# Design review: a minibinder against a Saccharopolyspora dioxygenase small subunit

The surface covered by the binder ran along a helix of the target and across a neighbouring loop and strand, with hydrophobic side chains in the middle and charged ones around the rim. It belonged to the small subunit of 3-phenylpropionate/cinnamic acid dioxygenase from Saccharopolyspora, and the binder was a helical miniprotein of 94 residues.

Target sequence: MSTAEVRAEVEDLLAAYALGYDEGDPELIAECFTADAELSLEVGGEEPAGPFRGREAIVEMMRATARSQSDRRRHVLTNLVLQHEGDRARARCYLTLFAVADGALRAVTTGDYLTEMHRTEQGWRLTRLRIRLDLPY

Starting binder: SDGMTPEEREKEKAKLSRIIKVLEEDMEDYDPEKQELFKIAIKFAKDARDDKVEKKGGLREAAKELKDKATPETKEPEEFLVNLLRVMLYGDAY

Predicted starting complex, target first:
């Protein structure tokens, strides 16, 4: 598989994750991860959250957090840098998060994603997602 | 009390109320032993909402209480709850 083809698939994977989160689609989110994937969250100055171990725990956490939110969010992923070798890939991108509530648009935070991925028969899937937020809320 | 404006504090209390509701609803799906862990997390969230504990220090104490209460059979639910609380309070932006 060419680097250009891998990049296109990885961009689609990360977009599916972001859309799954923003649209409240836990099945779309679940499809982004391998069964034994891990997710962790770091916020500057705070203890890390995670790792959430396995697809089920990741999805359960995302269902709970989505239900606790009262705004409409837009995860905007940019600046993707990809490295791949065989059936494994690593990527880094920026997150810019916007939210809309009460008729107002707000920049919530920025950060980056550090990702590890494995190629499966269904395409590329996240094996690790490390989220580093620049600011807490 | 922690540098927040009155408006920011009101929004935080509303968020804590939504967190409490989510935890109470999810608790019903677990057996009684796991429900006892959820009650510890819920108590912390209520105390933080009602200004009885600071969010950061209160979370640290709740995590200790959860760890002390956990058994080998509830260790995974305990770790999940501690991590869930951290995400919901500080980092629900992913």
């Amino acid at each position: 598989m060419s680097t250009a083809e891998v990049r296109a698939e990885v961009e689609d994977l990360l977009a599916a994750y972001a859309l799954g989160y923003d649209e409240g689609d836990p099945e779309l989110i679940a499809e982004c991860f391998t069964a034994d994937a891990e997710l962790s969250l770091e916020v500057g100055g705070e203890e890390p959250a995670g790792p959430f171990r396995g697809r089920e725990a990741i999805v359960e956490m995302m269902r709970a957090t989505a239900r606790s939110q009262s705004d409409r969010r837009r995860h905007v992923l940019t600046n993707l840098v990809l490295q791949h070798e065989g059936d494994r890939a690593r990527a880094r991108c920026y997150l810019t998060l916007f939210a809309v509530a009460d008729g107002a648009l707000r920049a919530v935070t920025t950060g980056d994603y550090l990702t590890e991925m494995h190629r499966t028969e269904q395409g590329w899937r996240l094996t690790r997602l490390r989220i580093r937020l620049d600011l807490p809320y | 009390s922690d540098g927040m404006t009155p408006e920011e504090r009101e929004k935080e209390k509303a968020k804590l109320s939504r967190i409490i509701k989510v935890l109470e609803e999810d608790m019903e799906d677990y057996d009684p032993e796991k429900q006892e862990l959820f009650k510890i997390a819920i108590k912390f969230a209520k105390d933080a909402r009602d200004d009885k504990v600071e969010k950061k220090g209160g979370l640290r104490e709740a995590a200790k209480e959860l760890k002390d209460k956990a058994t080998p059979e509830t260790k995974e639910p305990e770790e999940f709850l501690v991590n869930l609380l951290r995400v919901m309070l500080y980092g629900d932006a992913y």

At the start, binder helix 4 laid F80, L84 and V87 against a patch that included target L41, F52, M61 and A64, while binder N83 and R86 met the target loop running from E47 to F52. Binder helix 1 brought R18, V22, E25 and D26 to the region around target R67 and S68.

All structures and outcomes here were computed, so each verdict reflects a modelled interface and not an experiment. Each round mutated the best binder so far, called the baseline.

## Helix 4 and its flanking contacts

Round 1 combined R18→G with N83→D and scored far below the baseline. Binder R18 had hydrogen-bonded to the backbone of target S68 and to S70, resting against both serines, whereas glycine only grazed S68. On helix 4, D83 kept the asparagine's hydrogen bond to the target G50 backbone and its packing with G50 and F52, and binder A93 gained a contact with target L97. The lost arginine was the more visible cause, but a cost from the new negative charge could not be excluded. Neither mutation was kept.

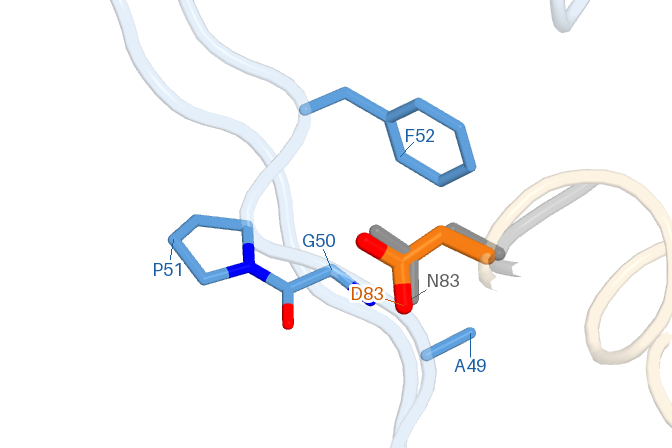
N83→D beside target A49, G50, P51 and F52, with the old side chain in gray, the new one in orange and target residues in blue. Dashes in these pictures mark polar contacts in a single prediction; the text follows the consensus of the predictions, so the two can differ.

In round 2, L89→M left predicted binding about the same. This helix 4 leucine had only brushed target Y137, and methionine found no lasting partner. Exchanging similar hydrophobic side chains at the fringe of the interface seemed to matter little, and leucine stayed.

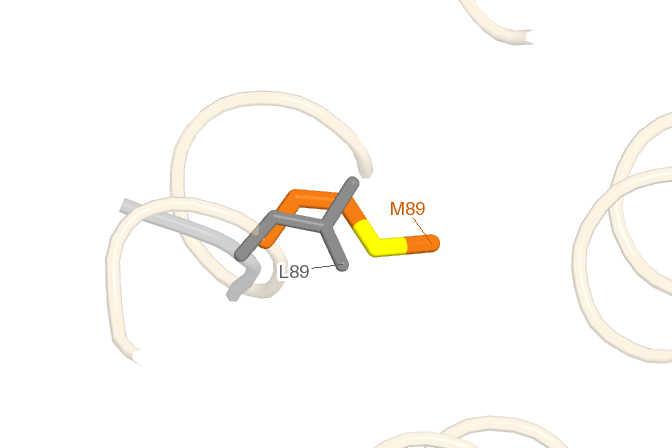
L89→M on the binder, with no target residue near enough to be drawn.

F80→L, in round 3, was predicted to bind worse. The phenylalanine on binder helix 4 had spanned target F52, A57, E60 and M61, but leucine reached only F52 and A57. Hydrophobic character alone was apparently not enough, and the broad ring probably served to cover both the target's loop and its helix. F80 was retained.

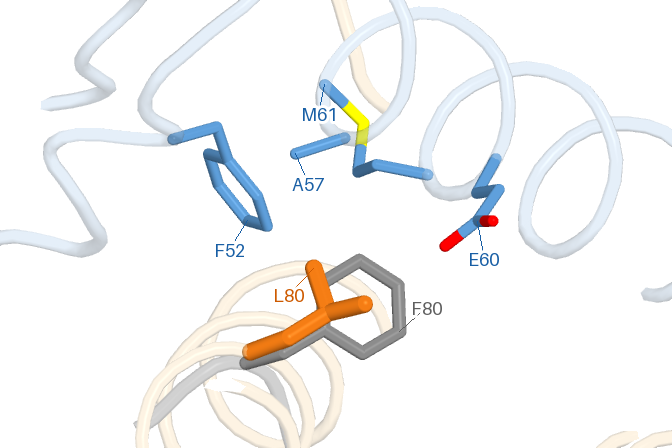
F80→L with target F52, A57, E60 and M61.

Round 4 paired Y30→E with L84→F, and the result scored below the baseline. Y30, in a binder loop, had hydrogen-bonded to target E60; glutamate, which shares that residue's charge, made no steady contact. On helix 4, L84 had touched target M61 and A64, while phenylalanine kept only A64, and nearby binder F80 lost target A57. The larger ring may have disturbed the local fit, although either mutation could have caused the decline. Both were dropped.

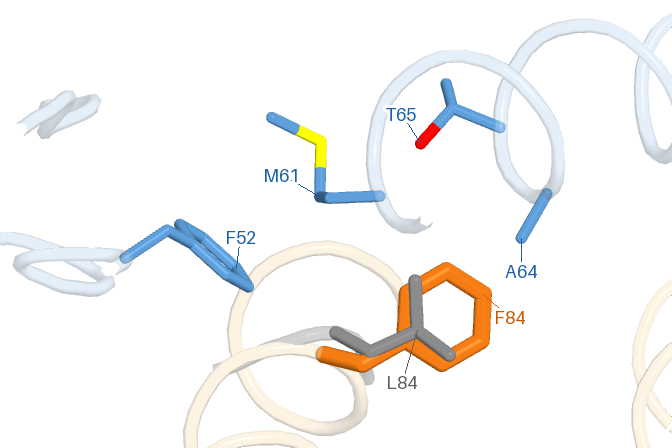
L84→F with target F52, M61, A64 and T65.

With R86→K in round 5, the design was predicted to bind better. The helix 4 arginine had formed a salt bridge with target E47 and leaned on A49, and in this model lysine kept only the A49 contact. The binder also shifted, and its D26 gained a salt bridge with target R63. The local contacts did not explain the gain, though the slimmer positive side chain may have let the whole binder settle more favourably. K86 became part of the baseline.

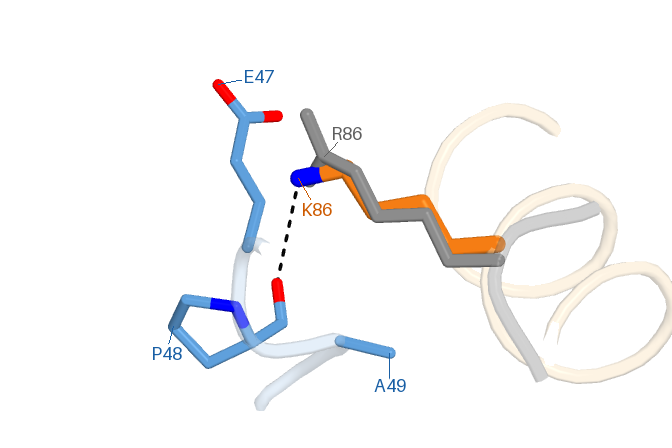
R86→K next to target E47, P48 and A49.

Round 6 introduced M88→H and Y90→F near the end of helix 4 and scored below the new baseline. Binder M88 had only skimmed target A64, T65, S68 and Y137, and Y90 by then only grazed target P136. In a shifted pose, H88 rested on target T65, while F90 met target L41, V43 and E47 and formed a backbone-to-backbone hydrogen bond with Y137. These added contacts did not account for the decline, a reminder that a busier interface need not score higher. The pair was discarded.

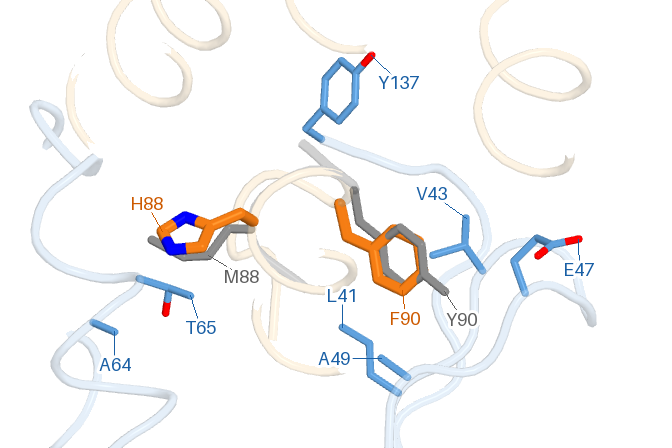
Y90→F and M88→H among target L41, V43, E47, T65 and Y137.

## The target loop around G50

In round 7, N83→Y together with M88→N was predicted to bind far worse. Binder N83 had hydrogen-bonded to the target G50 backbone and lain against G50 and F52, while M88 had made only glancing contacts. The mutant could not be placed on the target with confidence, so its contacts could not be interpreted. Tyrosine might have been too bulky beside the loop, but this round did not separate the two mutations, and the baseline stood.

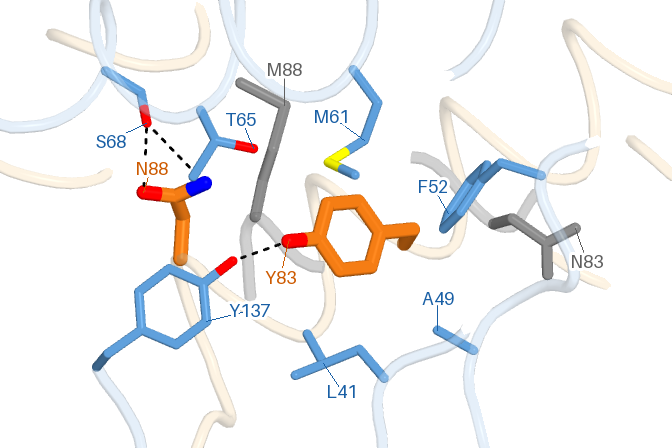
N83→Y and M88→N with target residues including A49, F52, M61 and T65.

Round 8 tested N83→I alone, which also fell far below the baseline and was set aside. Again no reliable pose emerged. Isoleucine has no side-chain group that can hydrogen-bond to target G50, and it branches close to the backbone, so either polarity or shape could have been the problem.

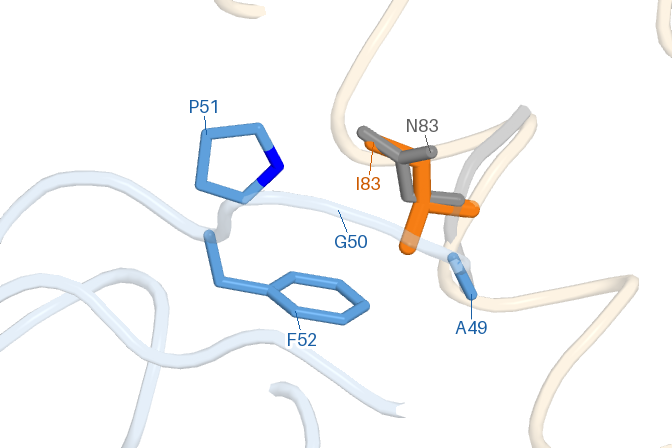
N83→I beside target A49, G50, P51 and F52.

N83→V followed in round 9 and was predicted to bind far worse. This time the contacts were readable: valine sat against target A49, G50 and F52, but the hydrogen bond to G50 was gone. With the isoleucine result, this suggested that nonpolar packing could not replace a polar link to the loop's backbone. Aspartate had preserved that link in round 1, but the accompanying R18→G obscured its effect. Asparagine remained.

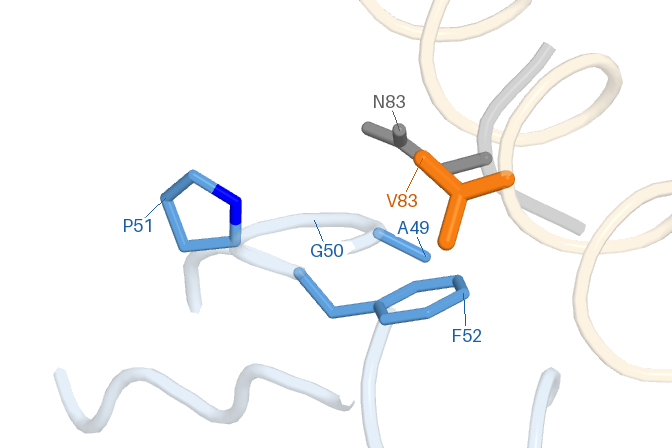
N83→V against the target loop from A49 to F52.

Round 10 made the mutation K86→S, and the design scored far below the baseline. Lysine had lain against target A49, which the short serine hardly reached. The pose moved, and new contacts from binder N83 to the target P51 backbone and from binder Y94 to target Y21 did not compensate. Since both arginine and lysine fared better, position 86 probably needed length, a positive charge near target E47, or both. Lysine was kept.

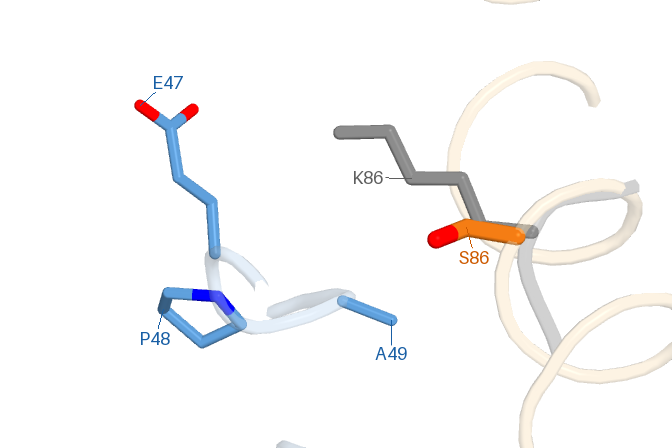
K86→S with target E47, P48 and A49.

## Helix 1 and the adjoining hydrophobic patch

In round 11, R18→Y was predicted to bind far worse. Arginine had hydrogen-bonded to the target S68 backbone and packed against S68 and S70, whereas tyrosine lay on target A64 and R67 in a displaced pose. Binder V22 lost target R67 and S68, and binder E25 lost its salt bridge to R67. New links from binder E79 to target R53 and from binder N83 to the target P51 backbone did not make up for this. The single mutation suggested that R18 held helix 1 in register, and the arginine stayed.

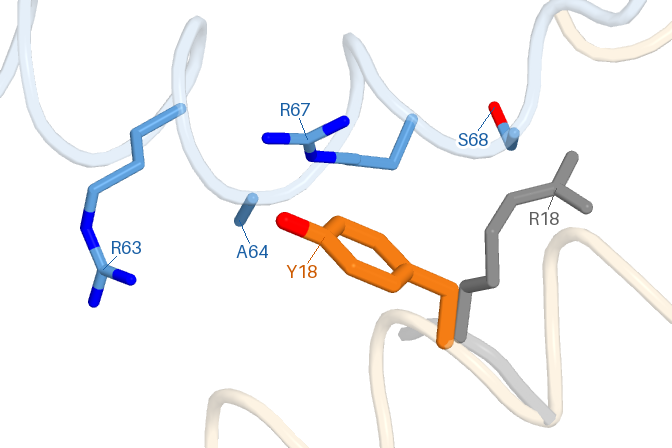
R18→Y near target R63, A64, R67 and S68, with the old binder laid onto the new pose.

Round 12 combined L84→F and V87→M on helix 4 and came out far below the baseline. Methionine kept the valine's contacts with target L41 and F52 and added A49, M61 and T65, but the backbone hydrogen bond to target Y137 disappeared. As in round 4, binder F84 lost target M61 and binder F80 lost target A57. The repeated pattern hinted that extra bulk crowded this patch, though L84→F was never tested alone. Neither mutation was carried forward.

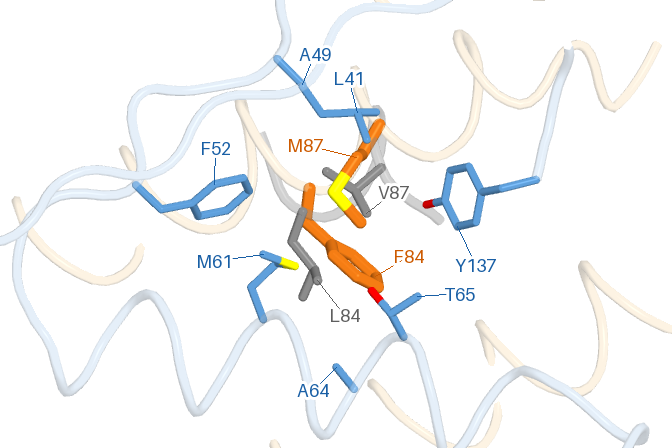
V87→M and L84→F among target L41, F52, M61, A64 and T65.

R18→H and Y30→F, tried together in round 13, were predicted to bind worse. Histidine hydrogen-bonded to the backbone of target R63 in place of S68, and the pose shifted, costing binder V22 and E25 the same contacts as in round 11. Binder Y30 had been only loosely touching target E60, and phenylalanine had no steady partner. Binder D92 gained a salt bridge with target R73, and binder Y94 met target Y21 and L41. Slippage of helix 1 was a plausible but unisolated cause, and the baseline was unchanged.

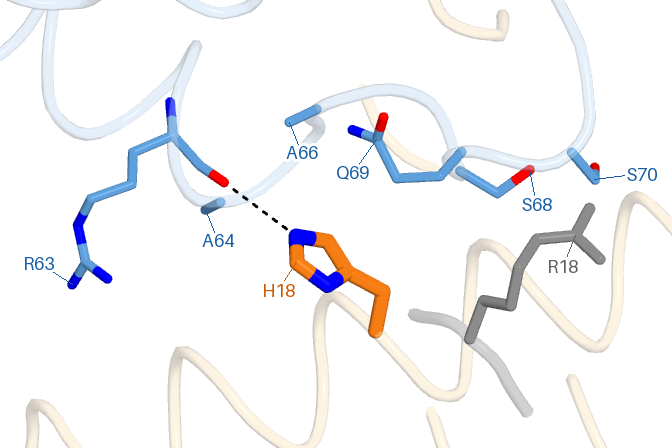
R18→H with target residues including R63, A64, S68 and S70.

Round 14 brought E25→R and K56→G, which scored far below the baseline. On helix 1, the salt bridge from E25 to target R67 gave way to two positive charges close together. On helix 3, glycine removed the salt bridge from K56 to target E46. Both mutations eroded the charge match at the rim, so both may have contributed, and both were rejected.

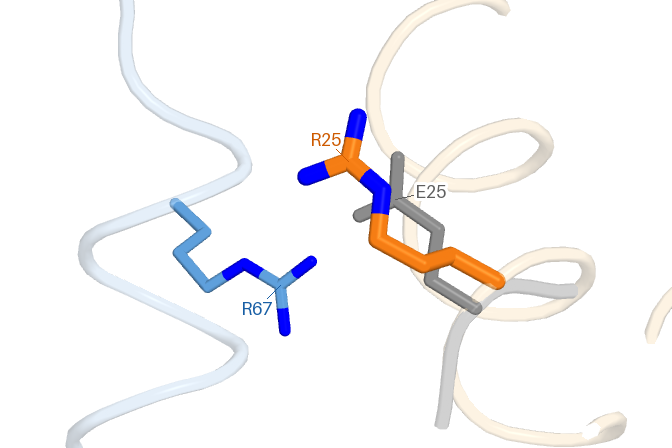
E25→R beside target R67.

For round 15, R18→S was paired with E25→Q, and predicted binding was far worse. Serine hydrogen-bonded to the backbone of target A64 instead of S68, and neutral glutamine lost touch with target R67. As the binder moved, its V22 left target R67 and S68, and its D26 also lost R67. Binder I19 found target T65 and binder E79 paired with target R53, but binder K11 came near the like-charged target R106. Helix 1 appeared to have lost its anchoring, although the share of each mutation was unclear. The pair was not kept.

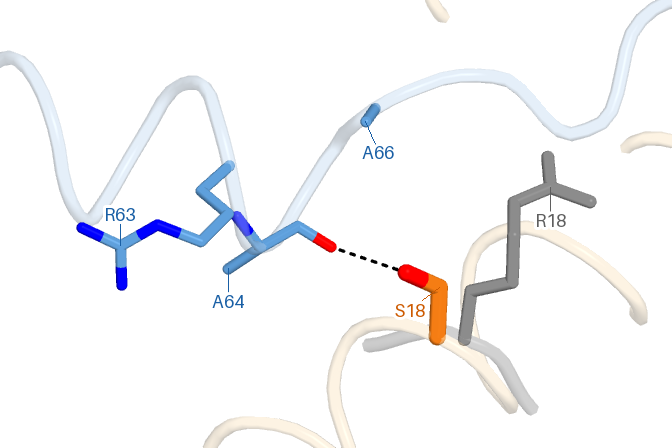
R18→S near target R63, A64 and A66, with the old binder laid onto the new pose.

## The binder's C-terminal tail

Round 16 combined E28→A with Y94→V and scored above the baseline. Position 28, on helix 1, had no steady target contact before or after. The binder's terminal Y94 had rested on target E46, whereas valine tucked among target Y21, M61, M62 and I131, and its backbone hydrogen-bonded to target Y17 and Y113. Binder D92 added backbone hydrogen bonds to target Q69 and R73, and binder M88 settled on target T65, while binder D26 gave up its salt bridge with target R63.

A compact hydrophobic end probably allowed the tail to enter a pocket less suited to tyrosine. However, alanine favours helices and could have helped indirectly, so the gain belonged to the pair. Both mutations entered the baseline.

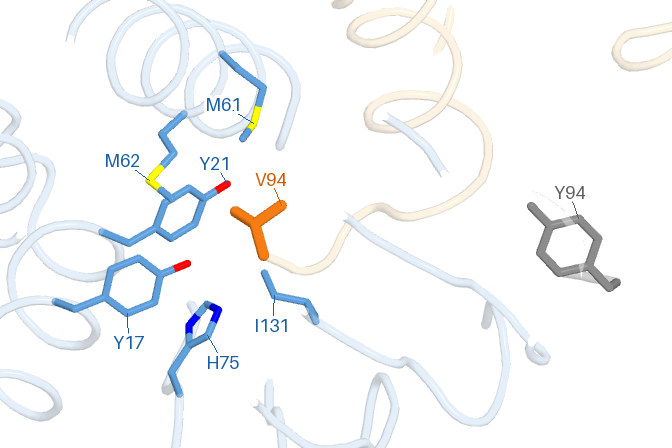
Y94→V among target Y17, Y21, M61, M62, H75 and I131, with the old binder laid onto the new pose.

In round 17, A48→L with V94→L scored about level with the baseline. Binder position 48, on helix 2, made no steady target contact in either form. L94 kept the valine's contacts and added packing with target T65 and a backbone hydrogen bond to target H75. Binder D92 and A93 picked up target V108 and L97 respectively, but D92 lost its backbone hydrogen bond to target Q69 and its salt bridge with R73. The pocket seemed to accept either aliphatic residue, with gains and losses perhaps cancelling. A48 and V94 stayed.

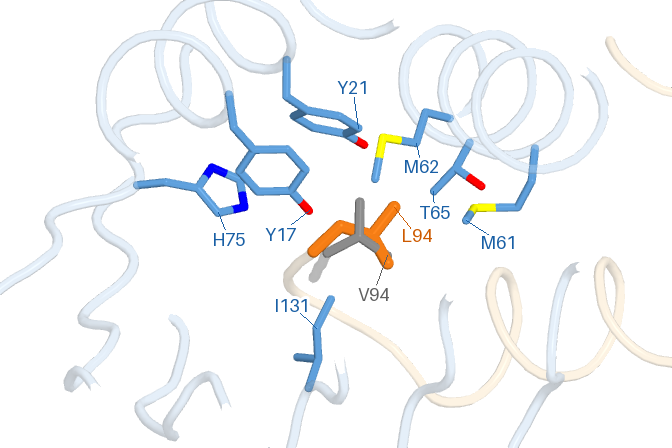
V94→L with target Y17, Y21, M61, M62, T65, H75 and I131.

## The interface as a whole

The best design was the one from round 16. It carried E28→A, R86→K and Y94→V and was predicted to bind far better than the start, with a confidently modelled interface.

Final binder: SDGMTPEEREKEKAKLSRIIKVLEEDMADYDPEKQELFKIAIKFAKDARDDKVEKKGGLREAAKELKDKATPETKEPEEFLVNLLKVMLYGDAV

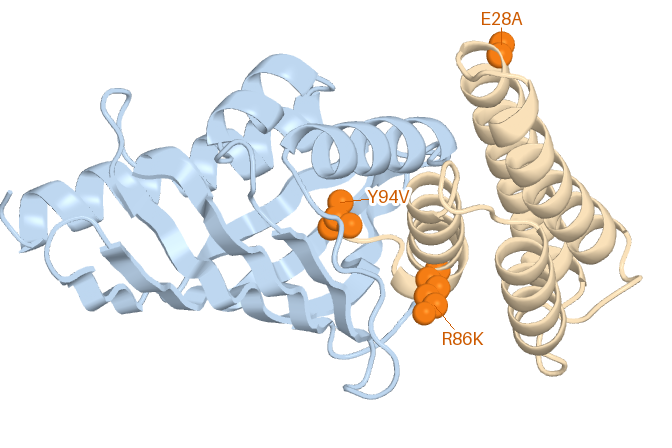
The whole final complex, with the target in pale blue, the binder in pale orange and the side chains that differ from the start as orange spheres.

On helix 4, the predictions favoured an aromatic F80 over target F52 and M61, with moderately sized aliphatic residues at 84 and 87. Shrinking F80 scored lower, as did both paired mutations that enlarged L84. Beside that patch they favoured N83, a small polar side chain bonded to the target G50 backbone, and strongly disfavoured branched hydrophobic replacements. Position 86 did best with a long, positive lysine, which in the final model lay on target A49, paired with E47 and hydrogen-bonded to the P48 backbone.

On helix 1, they favoured R18 reaching the target S68 backbone, a compact hydrophobic V22, and acidic E25 and D26 facing target R67. Every design that replaced R18 or removed the negative charge at 25 scored lower, although only R18→Y was tested alone. At the tail, the best-scoring designs, both also carrying A28, placed valine or leucine at 94 in the pocket lined by target Y21, M61, M62 and I131. Overall, the predictions favoured filling that pocket while preserving the polar anchors at binder positions 18 and 83, and avoiding extra packing bought at their expense.